# Minibinder design review: anti-sigma factor antagonist

The target was an anti-sigma factor antagonist from Pseudomonadota.

Target sequence: MKATVTHRKIGQVDTVAIAGRLTAAEAPAVRQEILQVLERGDARLVLDLPEMTFCDSSGLSVLISALKAARGSGGNVSLAGLTPAVRALIELTRLQQVFEIFDDAEVAAARMG

Starting binder sequence: SPYTPKQQVKLRVYIFRALVSSEEELRQLSLKMLKQVLRMVKDILKQVENLAAPETVQEIKDAIALIEKIIKEKIAAGEDDNN

Here is the predicted structure of the unmutated complex.
């Protein structure tokens, strides 16, 4: 299944939802869309992931790229709504050490301001 | 577990390469991000040093030294962790 990317605001915080599978085939396009959102805004980004059913190393690279870009501009990236499979991958790679993780995007956005 | 021990080593090395793509990119990162990258890469080294190829282990060690050098240079230049 192709990955679907949608962008919305929760308050003033950019929120990008990724649905489906984030793997090597999808990673370049998804990376580009996220980086454009970060460039156009104030680099406060929530990745809203309850519909991201699968993520591999390429998908993790996209998340890391977003974090590096946001923090380079003085902002941040939070993850919201991780599925059990993706949460397990985040924990296996210990990426929760650099990402703030929330149960839902509304809570994540409220914490970012 | 969906990942075997061998697959876990490969995944951790891949994460290292995503974190540390080039010296030029590292120099453009904030001091805060560099310190977080350093912590993660040191943790990756511990996880893979007895399992990954010697060349890969050396690559990770070289990256740690480079990140530490850049951090020292940025501190000497007066940068701080501007969160």

All structures and changes in binding described here were predicted by computation, and none was measured.

## Helix 1, helix 3 and the loops between them

The first mutant, R12G+Q47R, left predicted binding about the same as that of the starting design. In binder helix 1, R12 had donated a hydrogen bond to the backbone of target L92, whereas glycine made no lasting contact. In helix 3, Q47 had only grazed target R94, and arginine put a second positive charge beside it. The contacts did not explain why these apparent drawbacks were tolerated, and the starting design was kept.

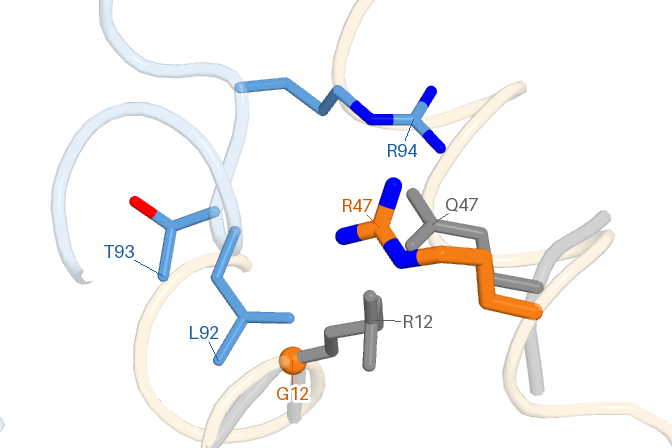
R12G+Q47R is shown near target L92, T93 and R94, with old side chains in gray, new ones in orange and target residues in blue. In every panel, a dashed line is a polar contact in that particular model; the description keeps to bonds found in a majority of the models.

With L19V in helix 1, predicted binding was far stronger. Leucine had reached target K68 through a backbone hydrogen bond, while valine rested against target I64 instead. Elsewhere, binder R12 settled against target L92 and binder R39 and D43 engaged target Q97, although binder M40 lost target L95. The shorter, branched side chain may have fitted the hydrophobic surface better and let both helices reseat. This mutant became the best design so far.

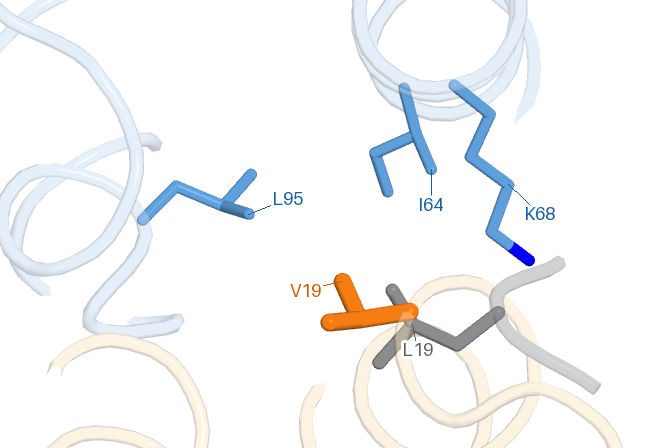
L19V is shown with target I64, K68 and L95.

Adding L29F+I44R was strongly disfavored by the calculation. Binder loop residue 29 went from brushing target R71 to lying against target K68. In helix 3, residue 44 exchanged packing against target R94 for a hydrogen bond to the backbone of target T93, and binder M40 also lost R94. New contacts, including a salt bridge from binder E25 to target K68, did not compensate. Arginine may have been a poor neighbor for R94, but the effects of the two mutations could not be separated.

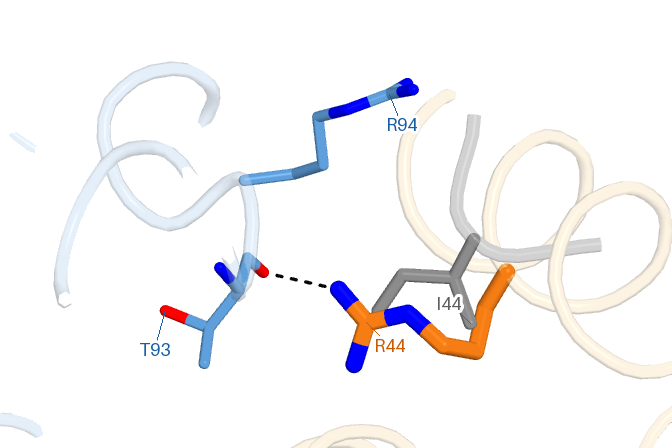
I44R is shown with target T93 and R94.

S21F, in the loop after helix 1, made the binder much less likely to bind, by the model. Serine had formed a hydrogen bond with target K68, and the phenyl ring could only lean against that lysine. Binder M33 and M40 gained hydrophobic contacts with target L67 and L95, respectively, yet these were not enough. A small polar partner probably suited K68 better at this position.

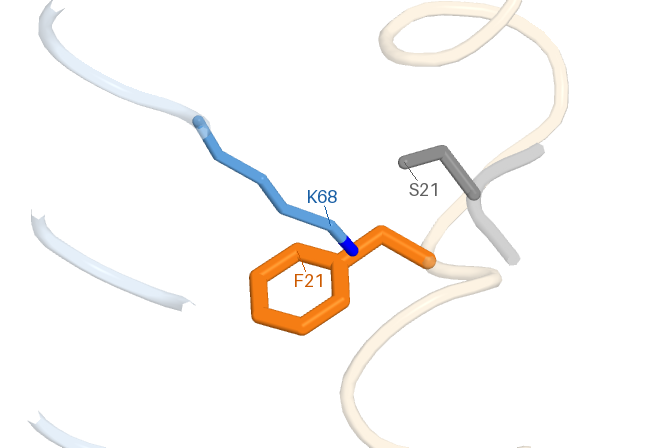
S21F is shown beside target K68.

M40L in helix 3 gave far weaker predicted binding. Methionine had lain across target R94, Q97 and V98. Leucine still touched R94 and V98 but met Q97 through a backbone hydrogen bond, and binder R12 lost its packing against target L92. Since both side chains are hydrophobic, shape was the likely cause: flexible, unbranched methionine can follow a surface that leucine cannot.

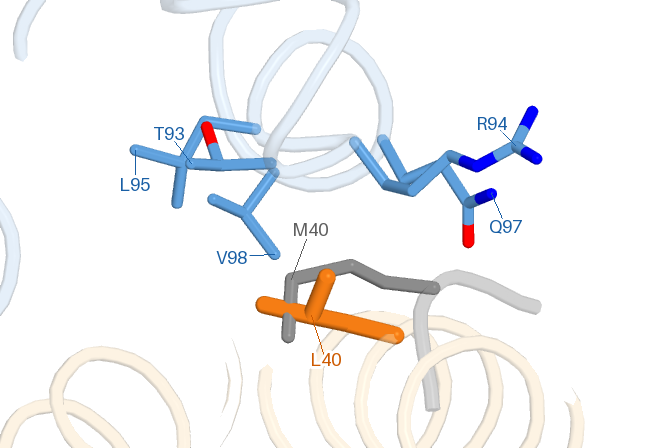
M40L is shown among target T93, R94, L95, Q97 and V98.

## Helix 1 and the N-terminal loop

The calculation heavily disfavored L11M in helix 1. Leucine had sat against target S57 and T93, but the mutant could not be placed reliably, leaving no new contacts to interpret. This site may have needed the compact branching of leucine, in contrast to binder position 40.

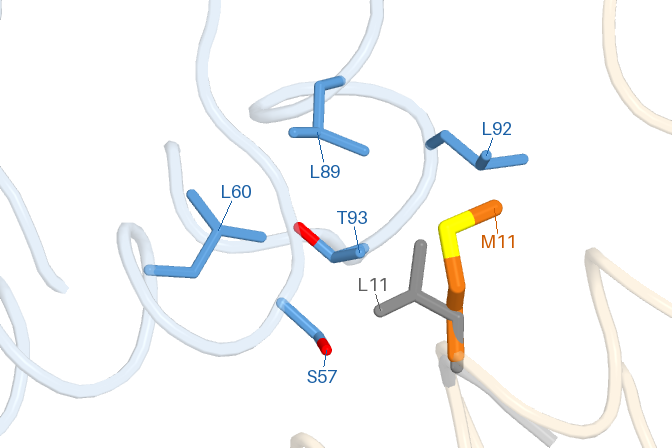
L11M is shown with target S57, L60, L89, L92 and T93.

I15A, one helical turn along, strengthened predicted binding. Isoleucine had touched target L60, I64, T93 and L95, of which alanine retained only T93. Meanwhile, binder L11 shifted from target T93 to L89, and binder M40 regained target L95. Removing bulk may have allowed the surrounding side chains to fit more closely, so the broad contact of isoleucine had been a poor guide to its value. The best design so far now carried I15A+L19V.

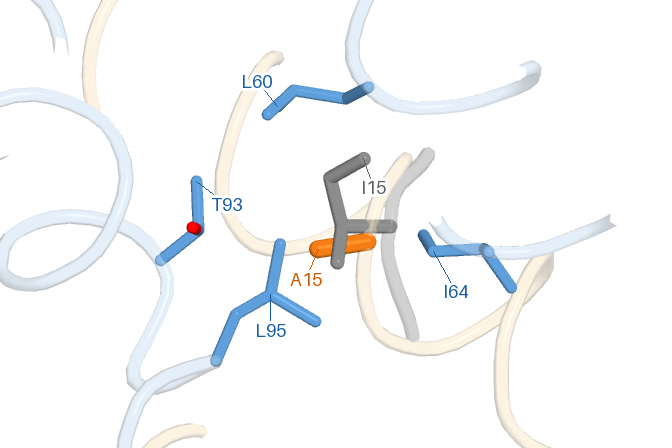
I15A is shown with target L60, I64, T93 and L95.

Y3F, in the binder's N-terminal loop, made little difference to predicted binding. Tyrosine had covered target L89 and L92, while phenylalanine kept only L89, and binder I44 picked up target T93. The hydroxyl appeared dispensable, but removing it offered no clear advantage, so Y3 stayed.

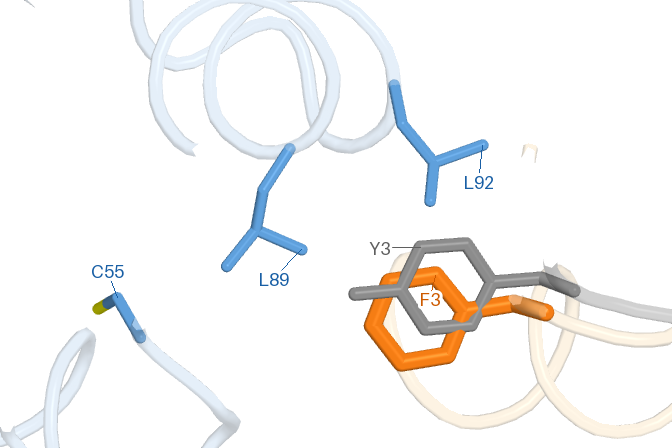
Y3F is shown with target C55, L89 and L92.

## The helices along target residues 89 to 98

By the model, the helix 3 mutant Q36W+I44E was far less likely to bind. Binder Q36 had made only glancing contact with target R71, Q97 and V98, while I44 had rested on target R94. No dependable bound arrangement emerged for the mutant. Tryptophan may have been too large, or glutamate may have been a poor substitute for nonpolar packing despite having the opposite charge to R94. Neither mutation was tested alone.

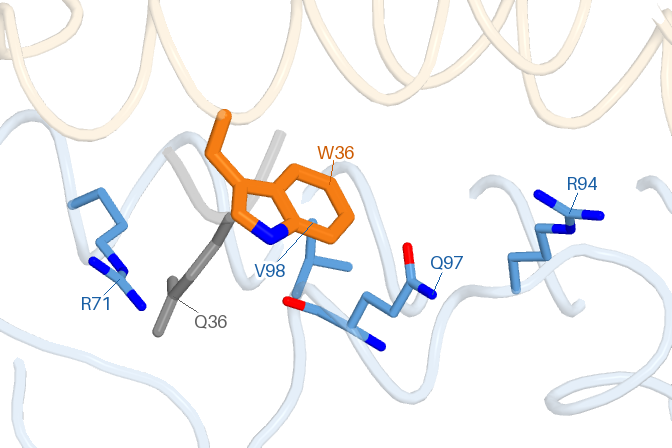
Q36W is shown with target R71, R94, Q97 and V98.

Predicted binding also fell sharply with L11A+R39K. In helix 1, L11 had been nestled against target L89 and L92, whereas alanine scarcely reached L92 and T93. In helix 3, lysine preserved the contact that R39 had made with target Q97, and binder M33 gained target L67 and V98. Losing the leucine was the more plausible cause, given the sensitivity seen with L11M, although R39K could have contributed.

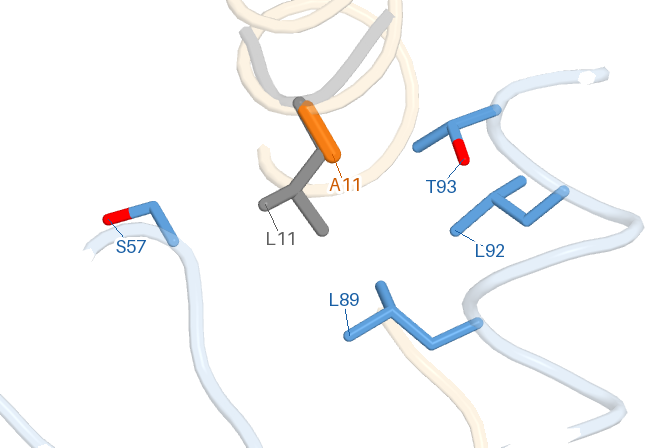
L11A is shown with target S57, L89, L92 and T93.

Q36H was neither favored nor disfavored by the calculation. Histidine replaced the faint contacts of glutamine with a hydrogen bond to the backbone of target Q97, and binder A15 gained target L95. A new hydrogen bond often does little more than replace one to water, which may have been the case here. The mutation was not carried forward.

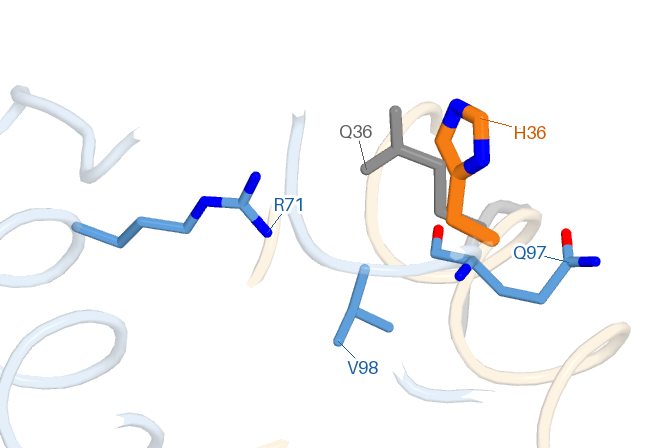
Q36H is shown with target R71, Q97 and V98.

## Polar positions on helix 1

Y14D+L29M made the binder more likely to bind, by the model. In helix 1, tyrosine had lain against target S57 and S61, while aspartate both touched S57 and formed a hydrogen bond with it. Binder loop residue 29 went from marginal contact with target R71 to no persistent contact. Binder V19 also gained a backbone hydrogen bond to target K68, and binder M33 and Q36 reached target L67 and V98, respectively. A carboxylate is a good partner for a serine hydroxyl, but no variant isolated its contribution. Both mutations joined I15A+L19V in the best design so far.

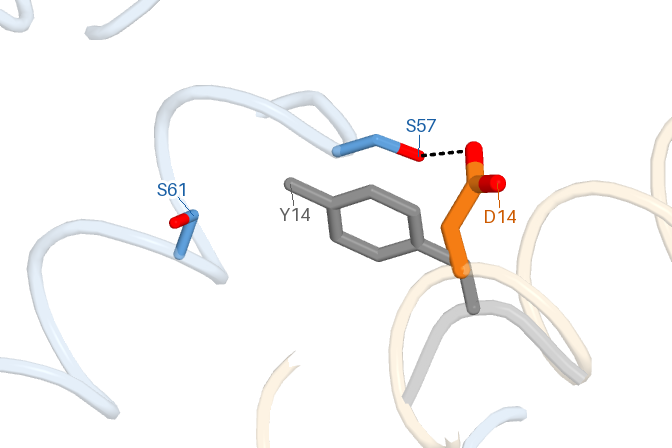
Y14D is shown with target S57 and S61.

R12E weakened predicted binding. Glutamate remained against target L92 but could not donate arginine's hydrogen bond to its backbone. The salt bridge from binder D43 to target R94 also disappeared, as did packing by binder Y3 and Q36, although binder Q47 gained a hydrogen bond to R94. Because R12G had been tolerated in an earlier double mutant, the negative charge and these wider shifts seemed a better explanation than the lost hydrogen bond alone.

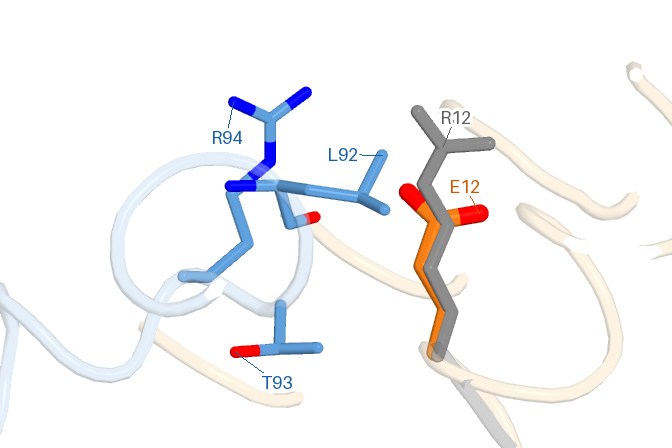
R12E is shown with target L92, T93 and R94.

## Nonpolar side chains near target K68, R71 and R94

The calculation disfavored M33K+R39T, both in helix 3. Methionine had spanned target L67, K68 and R71, while lysine touched only R71 and brought a like charge close to it. Threonine maintained the contact with target Q97, but binder D43 lost its hydrogen bond to that residue. Repulsion and reduced packing at position 33 were plausible causes, though the share due to R39T remained unknown.

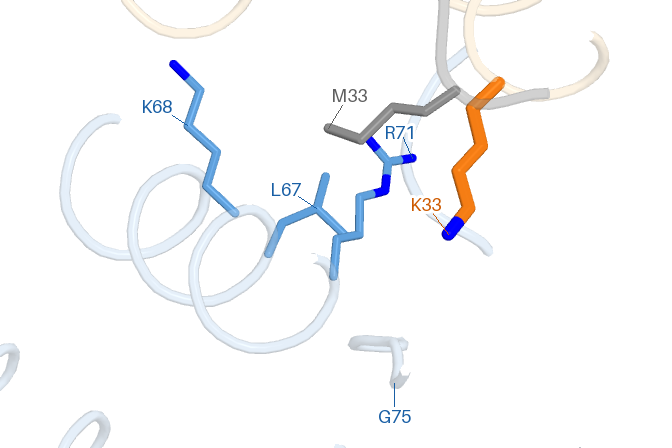
M33K is shown with target L67, K68, R71 and G75.

Predicted binding was much weaker with I44W. Like arginine before it, tryptophan gave up packing against target R94 and formed a hydrogen bond to the backbone of target T93. Binder M40 again lost R94, and binder Y3 and Q36 lost target L89 and V98, respectively. This single mutation suggested that a large residue at position 44 disturbed the fit around R94 by more than a hydrogen bond could repay.

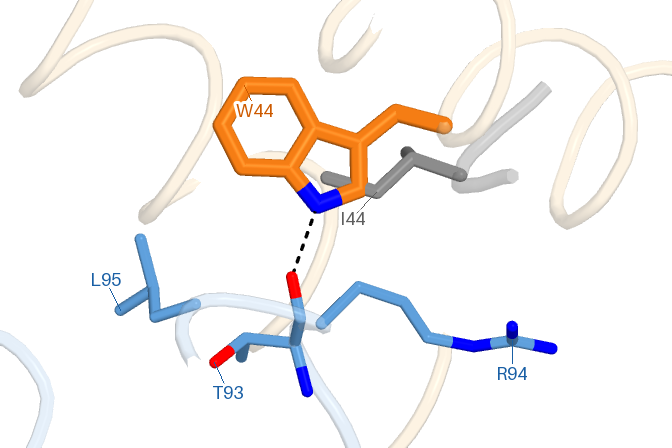
I44W is shown with target T93, R94 and L95.

V19K+I44L left the binder far less likely to bind, according to the model. Binder V19 had contacted target I64 and K68, and I44 had supported target R94, but the mutant's position on the target was too uncertain to assign contacts. Lysine would plausibly have been ill suited to a site between hydrophobic I64 and positive K68. Even so, the change in branching from I44L could also have mattered.

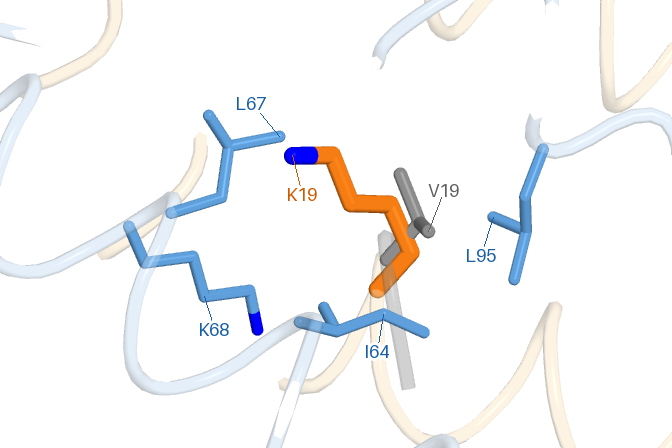
V19K is shown with target I64, L67, K68 and L95.

With V37I in helix 3, predicted binding was essentially unchanged. Valine and isoleucine each only skimmed target V98, so the extra carbon apparently found nothing useful to fill. V37 was retained.

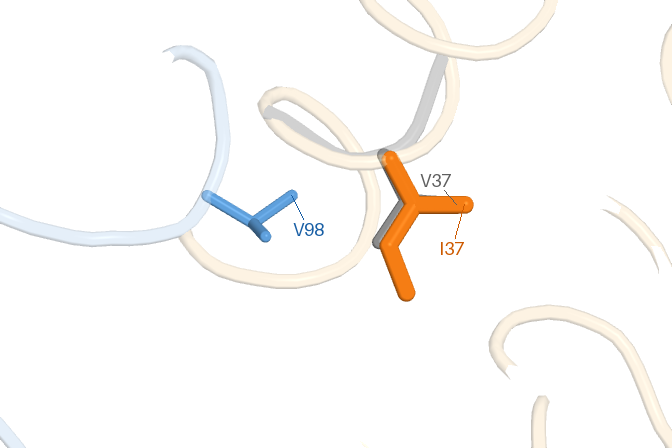
V37I is shown beside target V98.

## The whole interface

The best design overall carried Y14D+I15A+L19V+L29M. Its predicted binding was far stronger than that of the starting design, and its interface was modelled with confidence.

Final binder sequence: SPYTPKQQVKLRVDAFRAVVSSEEELRQMSLKMLKQVLRMVKDILKQVENLAAPETVQEIKDAIALIEKIIKEKIAAGEDDNN

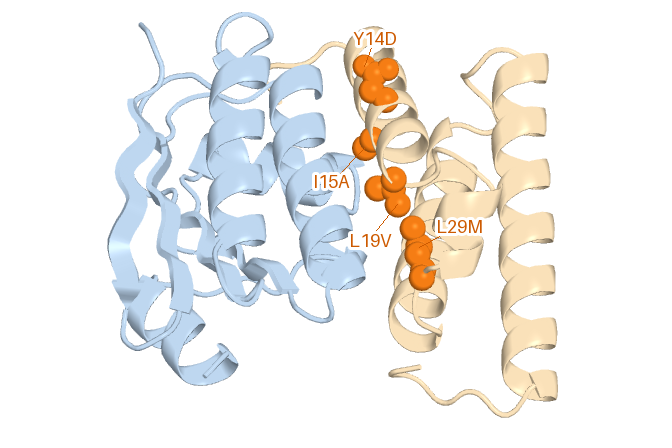
The final complex is shown with the target in pale blue, the binder in pale orange and the side chains of Y14D+I15A+L19V+L29M as orange spheres.

On binder helix 1, the predictions favored nonpolar side chains of particular sizes: leucine at 11 against target L89 and L92, alanine at 15 against target T93, and valine at 19 against target I64. Around these, they preferred a small polar residue at 21 for target K68, and arginine over glutamate at 12. Binder D14 supplied a hydrogen bond to target S57, although its benefit was seen only together with L29M.

On helix 3, the predictions favored flexible M40 across target R94, L95, Q97 and V98, with I44 against R94 and, less certainly, M33 along target L67, K68 and R71. Binder D43 formed a salt bridge with R94 but was never varied. Positions 3, 36 and 37 accepted modest substitutions without clear gain.

The changes to avoid, by the model, were bulky residues at 15, 21 and 44, and exchanges of leucine and methionine at 11 or 40. Double mutants also argued tentatively against alanine at 11 and positive charge at 19, 33 or 44. Overall, the predictions favored side chains that matched the shape of the target surface over those that merely added a contact.